# Mutations in an antibody Fv against an Actinomycetota cytotoxin

The target was a cytotoxin from Actinomycetota: MPYKLVLAPSFKKAYAKLGKKEQAQVENKIRQLAIDPWHPSLRVKHIRASREFECSVNMDVRIAFKFEEGHLILLLDVDHHDALLRRRTRR

The starting Fv, with VH and VL each numbered sequentially, was: VH: QVQLVQSGAEVKKPGSSVKVSCKASGYTFTNYGIHWVRQAPGQGLEWIGVILPEFGVAAYNQKFKGRATITADKSTSTAYMELSSLRSEDTAVYYCARLLFDFDLSEDDIVVWGQGTLVTVSS VL: QIQLTQSPSSLSASVGDRVTITCSASSSVSSLYWYQQKPGKAPKAWIYKYSNLASGVPSRFSGSGSGTDYTLTISSLQPEDFATYYCQQSESFPWTFGGGTKVEIK

Folding the sequences together gives this model.
Amino acid sequence: MPYKLVLAPSFKKAYAKLGKKEQAQVENKIRQLAIDPWHPSLRVKHIRASREFECSVNMDVRIAFKFEEGHLILLLDVDHHDALLRRRTRR
Amino acid sequence: QVQLVQSGAEVKKPGSSVKVSCKASGYTFTNYGIHWVRQAPGQGLEWIGVILPEFGVAAYNQKFKGRATITADKSTSTAYMELSSLRSEDTAVYYCARLLFDFDLSEDDIVVWGQGTLVTVSS
Amino acid sequence: QIQLTQSPSSLSASVGDRVTITCSASSSVSSLYWYQQKPGKAPKAWIYKYSNLASGVPSRFSGSGSGTDYTLTISSLQPEDFATYYCQQSESFPWTFGGGTKVEIK
Repeated sequence: MPYKLVLAPSFKKAYAKLGKKEQAQVENKIRQLAIDPWHPSLRVKHIRASREFECSVNMDVRIAFKFEEGHLILLLDVDHHDALLRRRTRR
Repeated sequence: QVQLVQSGAEVKKPGSSVKVSCKASGYTFTNYGIHWVRQAPGQGLEWIGVILPEFGVAAYNQKFKGRATITADKSTSTAYMELSSLRSEDTAVYYCARLLFDFDLSEDDIVVWGQGTLVTVSS
Repeated sequence: QIQLTQSPSSLSASVGDRVTITCSASSSVSSLYWYQQKPGKAPKAWIYKYSNLASGVPSRFSGSGSGTDYTLTISSLQPEDFATYYCQQSESFPWTFGGGTKVEIK
């Protein structure tokens, strides 16, 4: 059953900073998250000490998200892996 | 230039199957989904489903689940839609299209339609 | 599934007329698309996300709305605007289209 995606303002802001090639890759991955977030190619992983998850966009870029009630996925952040994890794990 | 080119018209008998192709060019095929929409003569538009070529994952309108199969071949940048157990009410123009989700944000996200494929089902 | 009801189903108008087409959703949608289709041709994207004109669409077209109620307006109808217009939602599967509004010459 497909998920409804909700894009947080922080996600939209981070997305806007990416180059056009990366933006296209991100959009394709969030379409896949909407249809089936457990597909192996997304490499979904739990972010320790939080209710957040990450998935892979490419070798470097990651999306942070969480599941919400009502069959929803809230998209929180997108960035290069090290920068994303620093923001998501130091909170 | 983004372009979707479909296979030619087909005439089919009831109970048979049809497979329509949709060849994409002018963009990175695996970056977008390909949707299938049909239009019976004098009627409106009806969404059949979508494939995401990067993942090989399809989603279907429940009305067609069990009869429709949507696939993609990344090596040829071609999507396919196969409809089985054809009936006269399946007579329609079948379109492939690059459509958008409400969350698609990029200025490069443009909608493109194929030219359509007439499938006529008659005895 | 989200049903889209277009009104009117058809209309007859003269060049220069102001035309308003409505699309009502059975439940709230965050955005809505409009397509123009001429006989024998594939649909063309006309308005993205309820209000953003597709490239090449004349400024006499406008879109507005929110929630369940959306409109497409043509401020001064031109001969090339005679076509069928469809609304479409991409909020939830199955994606659905309105029944269409055929704009004809009077």

Everything said here about structures and binding outcomes comes from computational prediction, not from measurement.

## Step 1: VH D104→E

Lengthening this CDR-H3 aspartate to glutamate gave a predicted loss against the starting design, which was the first template. VH D104 had formed a salt bridge with the target's R31 while sitting near the like charge of its E27. The mutant could not be placed reliably on the target. Since the charge was preserved, the extra methylene may have left the carboxylate poorly positioned between those neighbours.

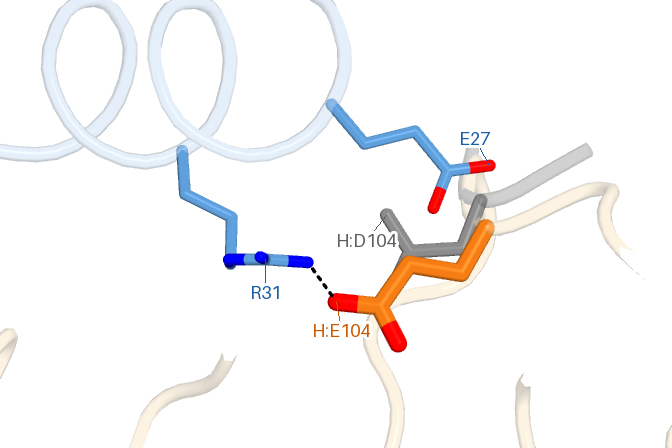
VH D104→E beside target E27 and R31, with the old side chain in gray, the new one in orange and the target's residues in blue. Here and below, any dashes link polar atoms that lie close in one sampled model; the text goes by what most predictions agree on, which may be fewer bonds.

## Step 2: VH F103→I

Isoleucine in place of F103, also in CDR-H3, was a predicted loss and was not kept. The phenyl ring had lain against target L5, L7, I30, R31 and A34, a largely hydrophobic patch where a strand meets a helix. No dependable pose emerged for the mutant, but a smaller, branched side chain would plausibly struggle to span that surface.

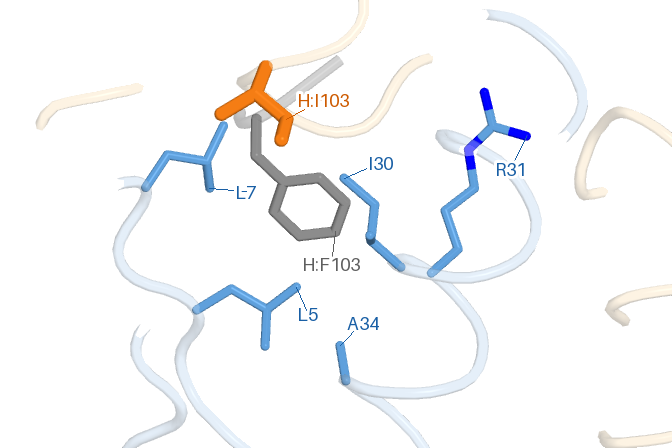
VH F103→I, superimposed on the template's pose, with target L5, L7, I30, R31 and A34.

## Step 3: VH D104→S

A predicted loss followed when D104 became serine, so the aspartate stayed. Removing the charge should have relieved any repulsion from target E27, but it also ruled out the salt bridge to target R31. The modelled complex was too uncertain to inspect, leaving only the inference that the bridge was worth more than the repulsion cost.

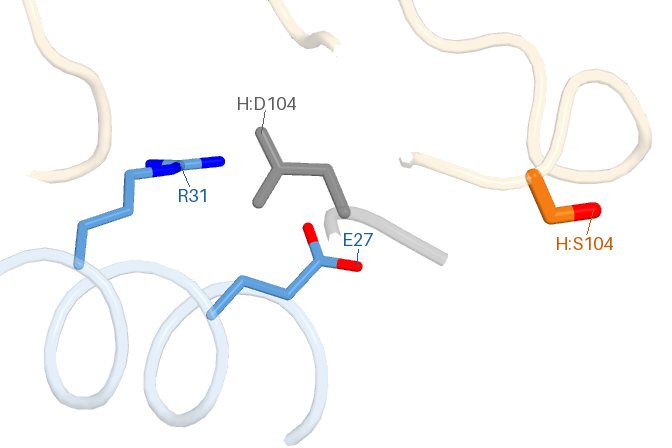
VH D104→S, laid onto the template's pose, near target E27 and R31.

## Step 4: VH N31→W

In CDR-H1, exchanging N31 for tryptophan produced a predicted loss, and the template was unchanged. The asparagine had made a backbone hydrogen bond with the target's R31. A bulky indole may have been hard to accommodate so close to the target helix, although without a trustworthy pose for the mutant the cause remained open.

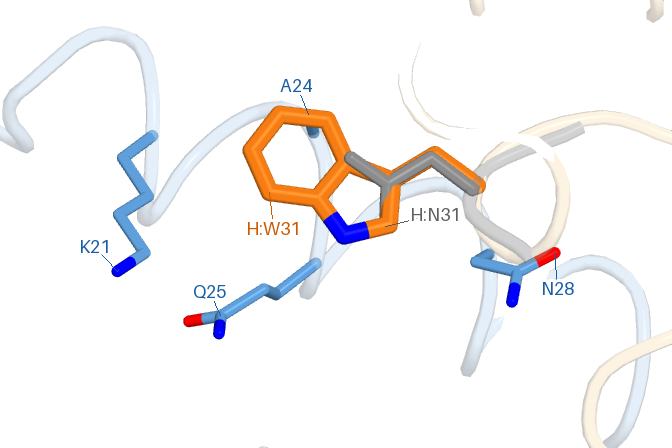
VH N31→W, overlaid on the template's pose, with target K21, A24, Q25 and N28.

## Step 5: VH L105→V

Shortening L105 in CDR-H3 to valine came out as a predicted loss and was dropped. Leucine had rested against target L7 and Y15 and shared a backbone hydrogen bond with target E27. The valine variant had no well-defined binding mode. Valine is also hydrophobic, but it branches closer to the main chain and perhaps could not reach the same surface.

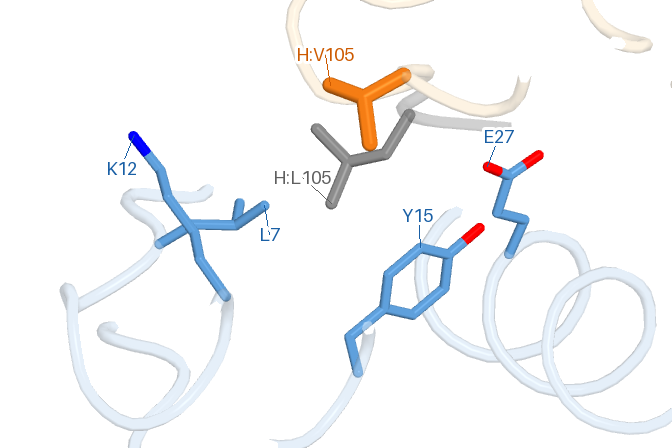
VH L105→V with target L7, K12, Y15 and E27.

## Step 6: VH F55→Q

Replacing F55 in CDR-H2 with glutamine brought a predicted gain, and this variant became the template. The ring had leaned on target N28, K29 and Q32, all polar residues. Glutamine kept the packing against Q32 and added a hydrogen bond to it, which suggested that this face of the helix preferred a partner with a polar group.

Elsewhere, VH T30 lost its backbone hydrogen bond to target N28, and VH D109 was no longer close to the like-charged target E27. Relief of that repulsion may have contributed too.

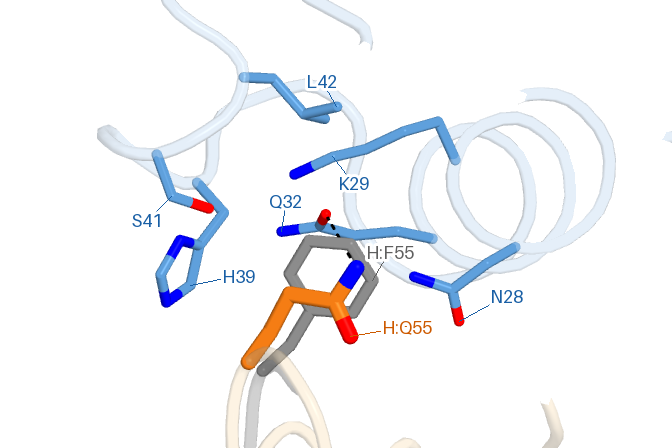
VH F55→Q among target N28, K29, Q32, H39, S41 and L42.

## Step 7: VL E91→Y

Tyrosine at position 91 of CDR-L3 was a predicted gain and joined VH Q55 in the template. The glutamate had formed a salt bridge with K4 on the target's strand, whereas the tyrosine packed against that lysine. An exposed ion pair often yields little once desolvation is paid for, and an aromatic ring can cover the aliphatic part of a lysine. That trade could account for the result.

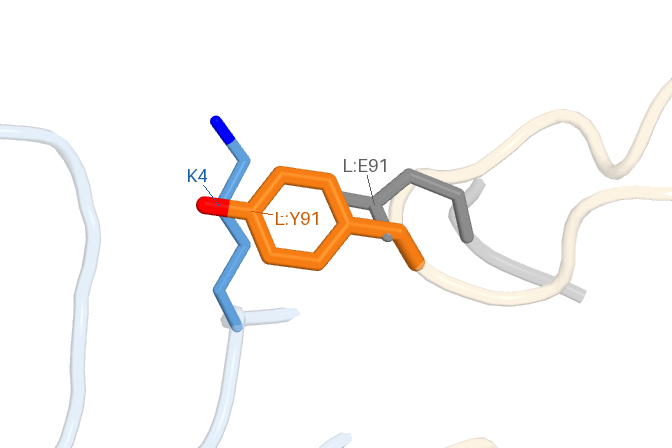
VL E91→Y next to target K4.

## Step 8: VH V57→T

Swapping V57 in CDR-H2 for threonine yielded a predicted gain, and the mutation was carried forward. Valine had made nonpolar contact with target I35 and H39. Threonine, nearly the same shape but bearing a hydroxyl, instead lay against target Q32 and hydrogen-bonded to it.

VH Q55 adjusted as well, giving up its own hydrogen bond to Q32 while gaining packing and a backbone hydrogen bond with target H39. The benefit probably reflected this reorganized polar network as a whole.

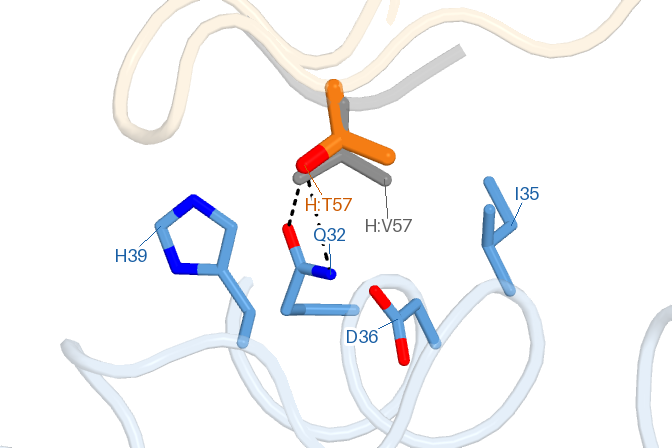
VH V57→T with target Q32, I35, D36 and H39.

## Step 9: VL W95→F

Reducing W95 in CDR-L3 to phenylalanine left predicted binding essentially unchanged. Neither aromatic residue made a persistent contact with the target, consistent with a position that contributed little directly. The template kept its tryptophan.

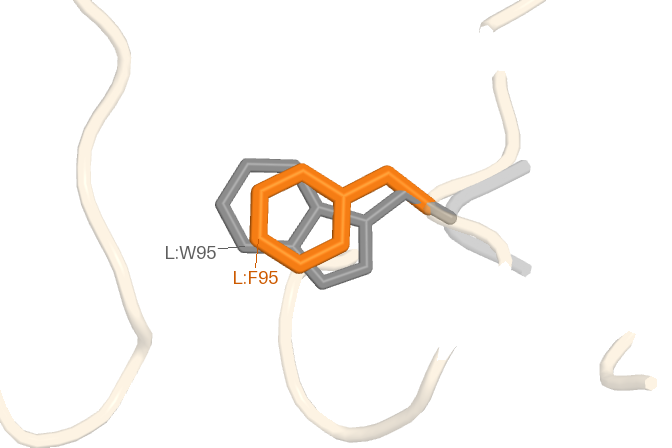
VL W95→F, with no target residue near enough to be drawn.

## Step 10: VL L32→I

The mutation of L32 to isoleucine in CDR-L1 was neutral in the prediction and was not adopted. This position did not consistently touch the target before or after, and the Fv apparently tolerated the altered branching.

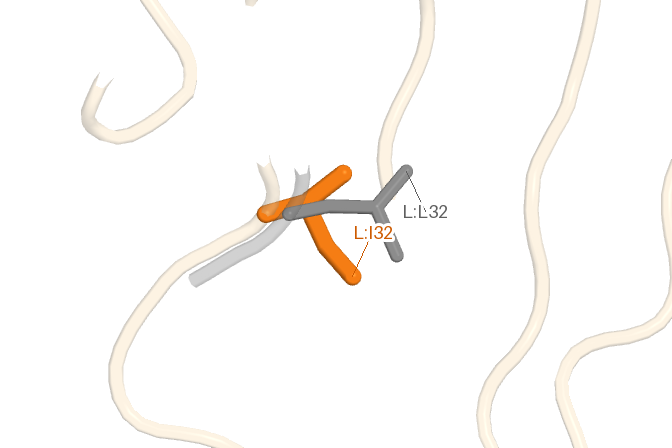
VL L32→I, with no target residue within drawing range.

## Step 11: VH D104→W

Putting tryptophan at position 104 caused a large predicted loss. The salt bridge to target R31 disappeared, and the indole found no stable contact in exchange. Nearby, VH S106 lost a hydrogen bond to target E27, and VH F103 traded target A34 for L7. New packing between VH A59 and target I35 did not compensate.

Taken with the glutamate and serine variants, this pointed to a need for both negative charge and short reach at this position. Aspartate remained in the template.

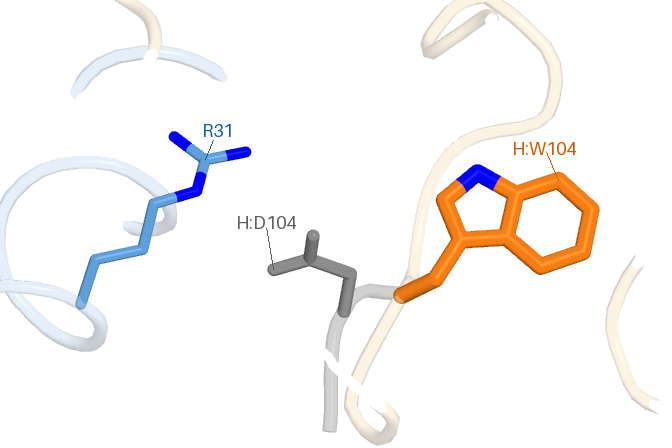
VH D104→W beside target R31.

## Step 12: VH Q55→Y

Changing Q55 to tyrosine gave neither a predicted gain nor a loss, so glutamine was retained. In this template, glutamine hydrogen-bonded to target N28, packed against Q32 and H39, and had a backbone hydrogen bond with H39. Tyrosine preserved that packing and the backbone bond, spread onto target N28, K29 and S41, and hydrogen-bonded to K29 instead of N28.

The broader footprint bought nothing, but a ring was evidently acceptable here. The original phenylalanine's shortcoming was therefore more likely its lack of a polar group than its size, although that comparison was made in an earlier template.

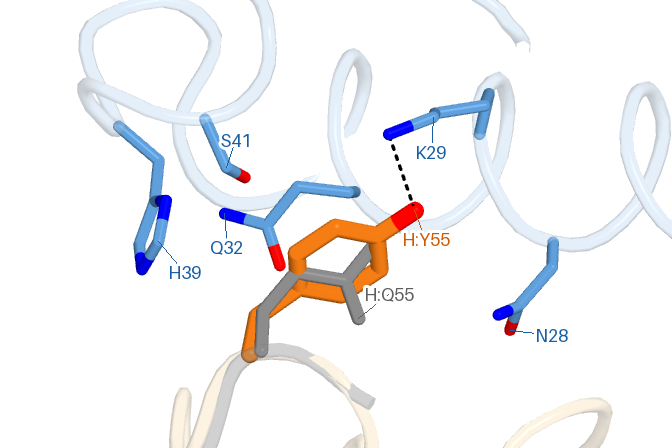
VH Q55→Y among target N28, K29, Q32, H39 and S41.

## Step 13: VH E54→D

Predicted binding held about level when E54 in CDR-H2 was shortened to aspartate. Glutamate had only grazed target N28, while aspartate formed a hydrogen bond with it. The new bond may simply have replaced comparable interactions with water. The mutation was not carried forward.

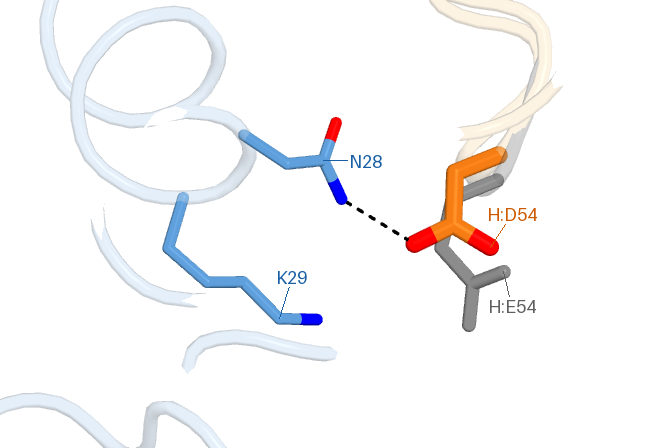
VH E54→D near target N28 and K29.

## Step 14: VH F103→I

The F103→I mutation, now made in the updated template, again led to a predicted loss and was set aside. This time the contacts could be read. Phenylalanine had covered target L5, I30, R31 and A34, whereas isoleucine reached only L7 and I30. VH Q55 also lost its backbone hydrogen bond to target H39, and VH A59 came against target I35.

The broad ring seemed necessary to fill the patch between strand and helix, and the changes in CDR-H2 hinted that the Fv sat differently without it.

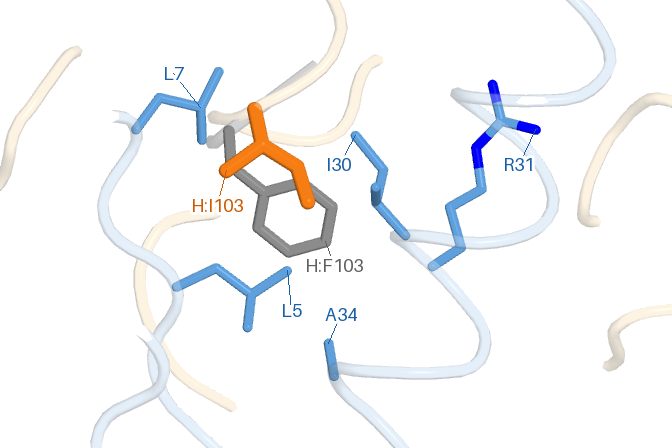
VH F103→I with target L5, L7, I30, R31 and A34.

## Step 15: VH T57→A

Trimming T57 to alanine resulted in a predicted loss, and threonine stayed. Its hydrogen bond and packing with target Q32 gave way to a glancing approach to Q32 and H39. The backbone bond between VH Q55 and target H39 went too, while VH A59 picked up target I35. Since both alanine and the similarly sized valine fell short of threonine, the hydroxyl was the likeliest source of its advantage.

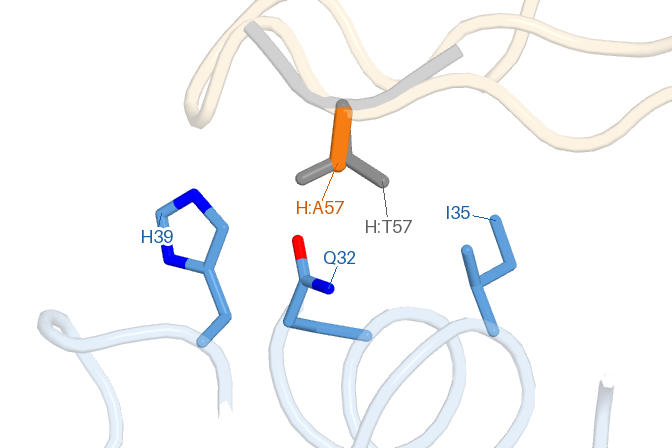
VH T57→A near target Q32, I35 and H39.

## Step 16: VH L105→F

Enlarging L105 to phenylalanine registered as a predicted loss, leaving the template as it was. The ring kept leucine's contacts with target L7 and Y15 and also pressed against F11, K12 and E27. However, the backbone hydrogen bonds linking VH residues 105 and 106 to target E27 were lost, as was the one between VH Q55 and target H39. The extra bulk probably displaced the loop, gaining surface at the expense of its polar anchoring.

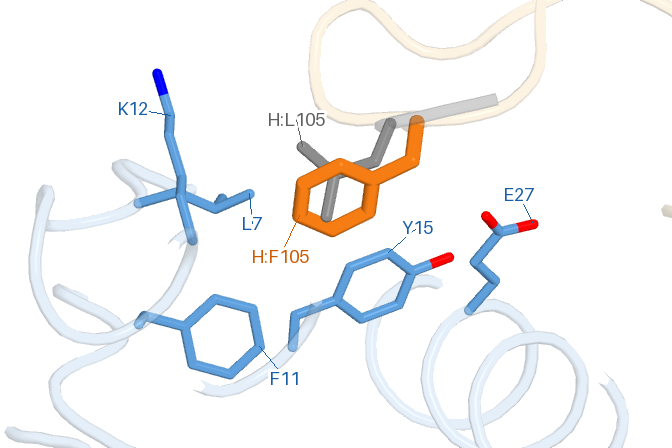
VH L105→F among target L7, F11, K12, Y15 and E27.

## Step 17: VH L105→D

With aspartate in place of L105, the predicted loss was large, and leucine was kept. The packing against target L7 and Y15 and the backbone bond to E27 vanished, with no lasting contact to replace them. VH S106 and Q55 lost their backbone bonds to target E27 and H39, respectively. VH F103 gained contact with target L7, and VH A59 with target I35, to little avail.

A carboxylate is costly to bury against a hydrophobic surface, and target E27 would be expected to repel it. Alongside valine and phenylalanine, it suggested a site selective for both nonpolar character and leucine's shape.

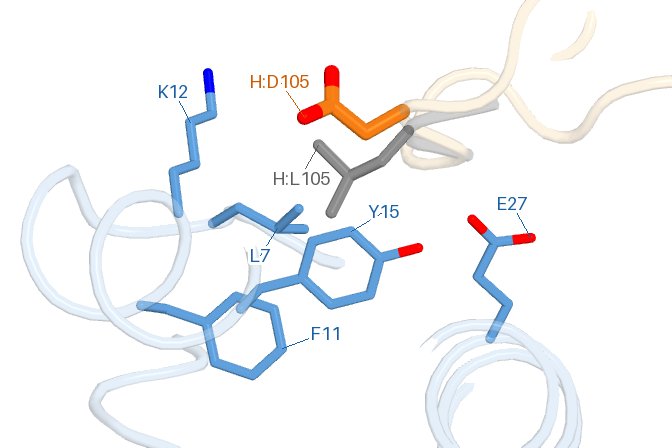
VH L105→D with target L7, F11, K12, Y15 and E27.

## The resulting design: VH F55→Q / VH V57→T / VL E91→Y

The best design of the series was the template established at step 8. It showed a large predicted gain over the start, and its interface was modelled with confidence.

Its sequence was: VH: QVQLVQSGAEVKKPGSSVKVSCKASGYTFTNYGIHWVRQAPGQGLEWIGVILPEQGTAAYNQKFKGRATITADKSTSTAYMELSSLRSEDTAVYYCARLLFDFDLSEDDIVVWGQGTLVTVSS VL: QIQLTQSPSSLSASVGDRVTITCSASSSVSSLYWYQQKPGKAPKAWIYKYSNLASGVPSRFSGSGSGTDYTLTISSLQPEDFATYYCQQSYSFPWTFGGGTKVEIK

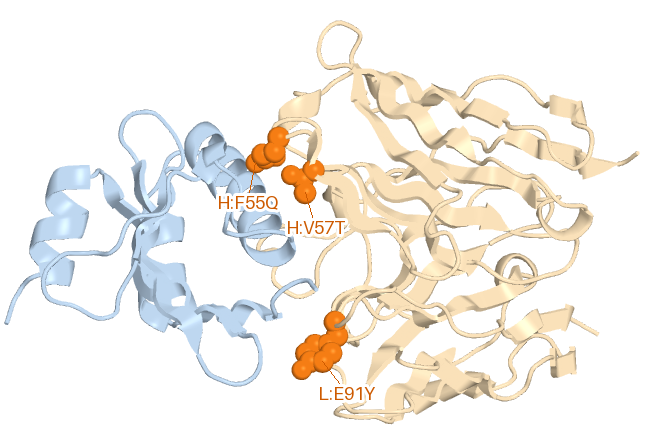
The whole final complex, with the target in pale blue, the Fv in pale orange and the side chains changed by VH F55→Q / VH V57→T / VL E91→Y as orange spheres.

## What this target wanted from a binder

The predictions favored a closely fitted CDR-H3. That meant an aromatic ring at VH 103 over target L5, I30, R31 and A34, a short acidic side chain at VH 104 paired with target R31, and leucine at VH 105 against target L7 and Y15. Backbone hydrogen bonds tied VH L105 and S106 to target E27, while VH F101 lay against target R31.

Around target N28, Q32 and H39, the models preferred CDR-H2 side chains able to hydrogen-bond: glutamine or tyrosine at VH 55 and threonine at VH 57. At target K4, they favored tyrosine packing from VL 91 over a glutamate salt bridge. The rest of the interface came from VH T30 and N31, with backbone bonds to target N28 and R31, from VH L52 on target R31, Q32 and I35, and from VL F93 on target P2 and I35. Of these supporting positions, only VH 31 was varied.

The predictions argued against lengthening or neutralizing VH D104, replacing the ring of VH F103 with a smaller branched side chain, resizing or charging VH L105, removing the hydroxyl of VH T57, or placing tryptophan at VH 31. Added contact alone was not enough for a predicted gain, least of all when it cost the backbone hydrogen bonds to target E27 and H39.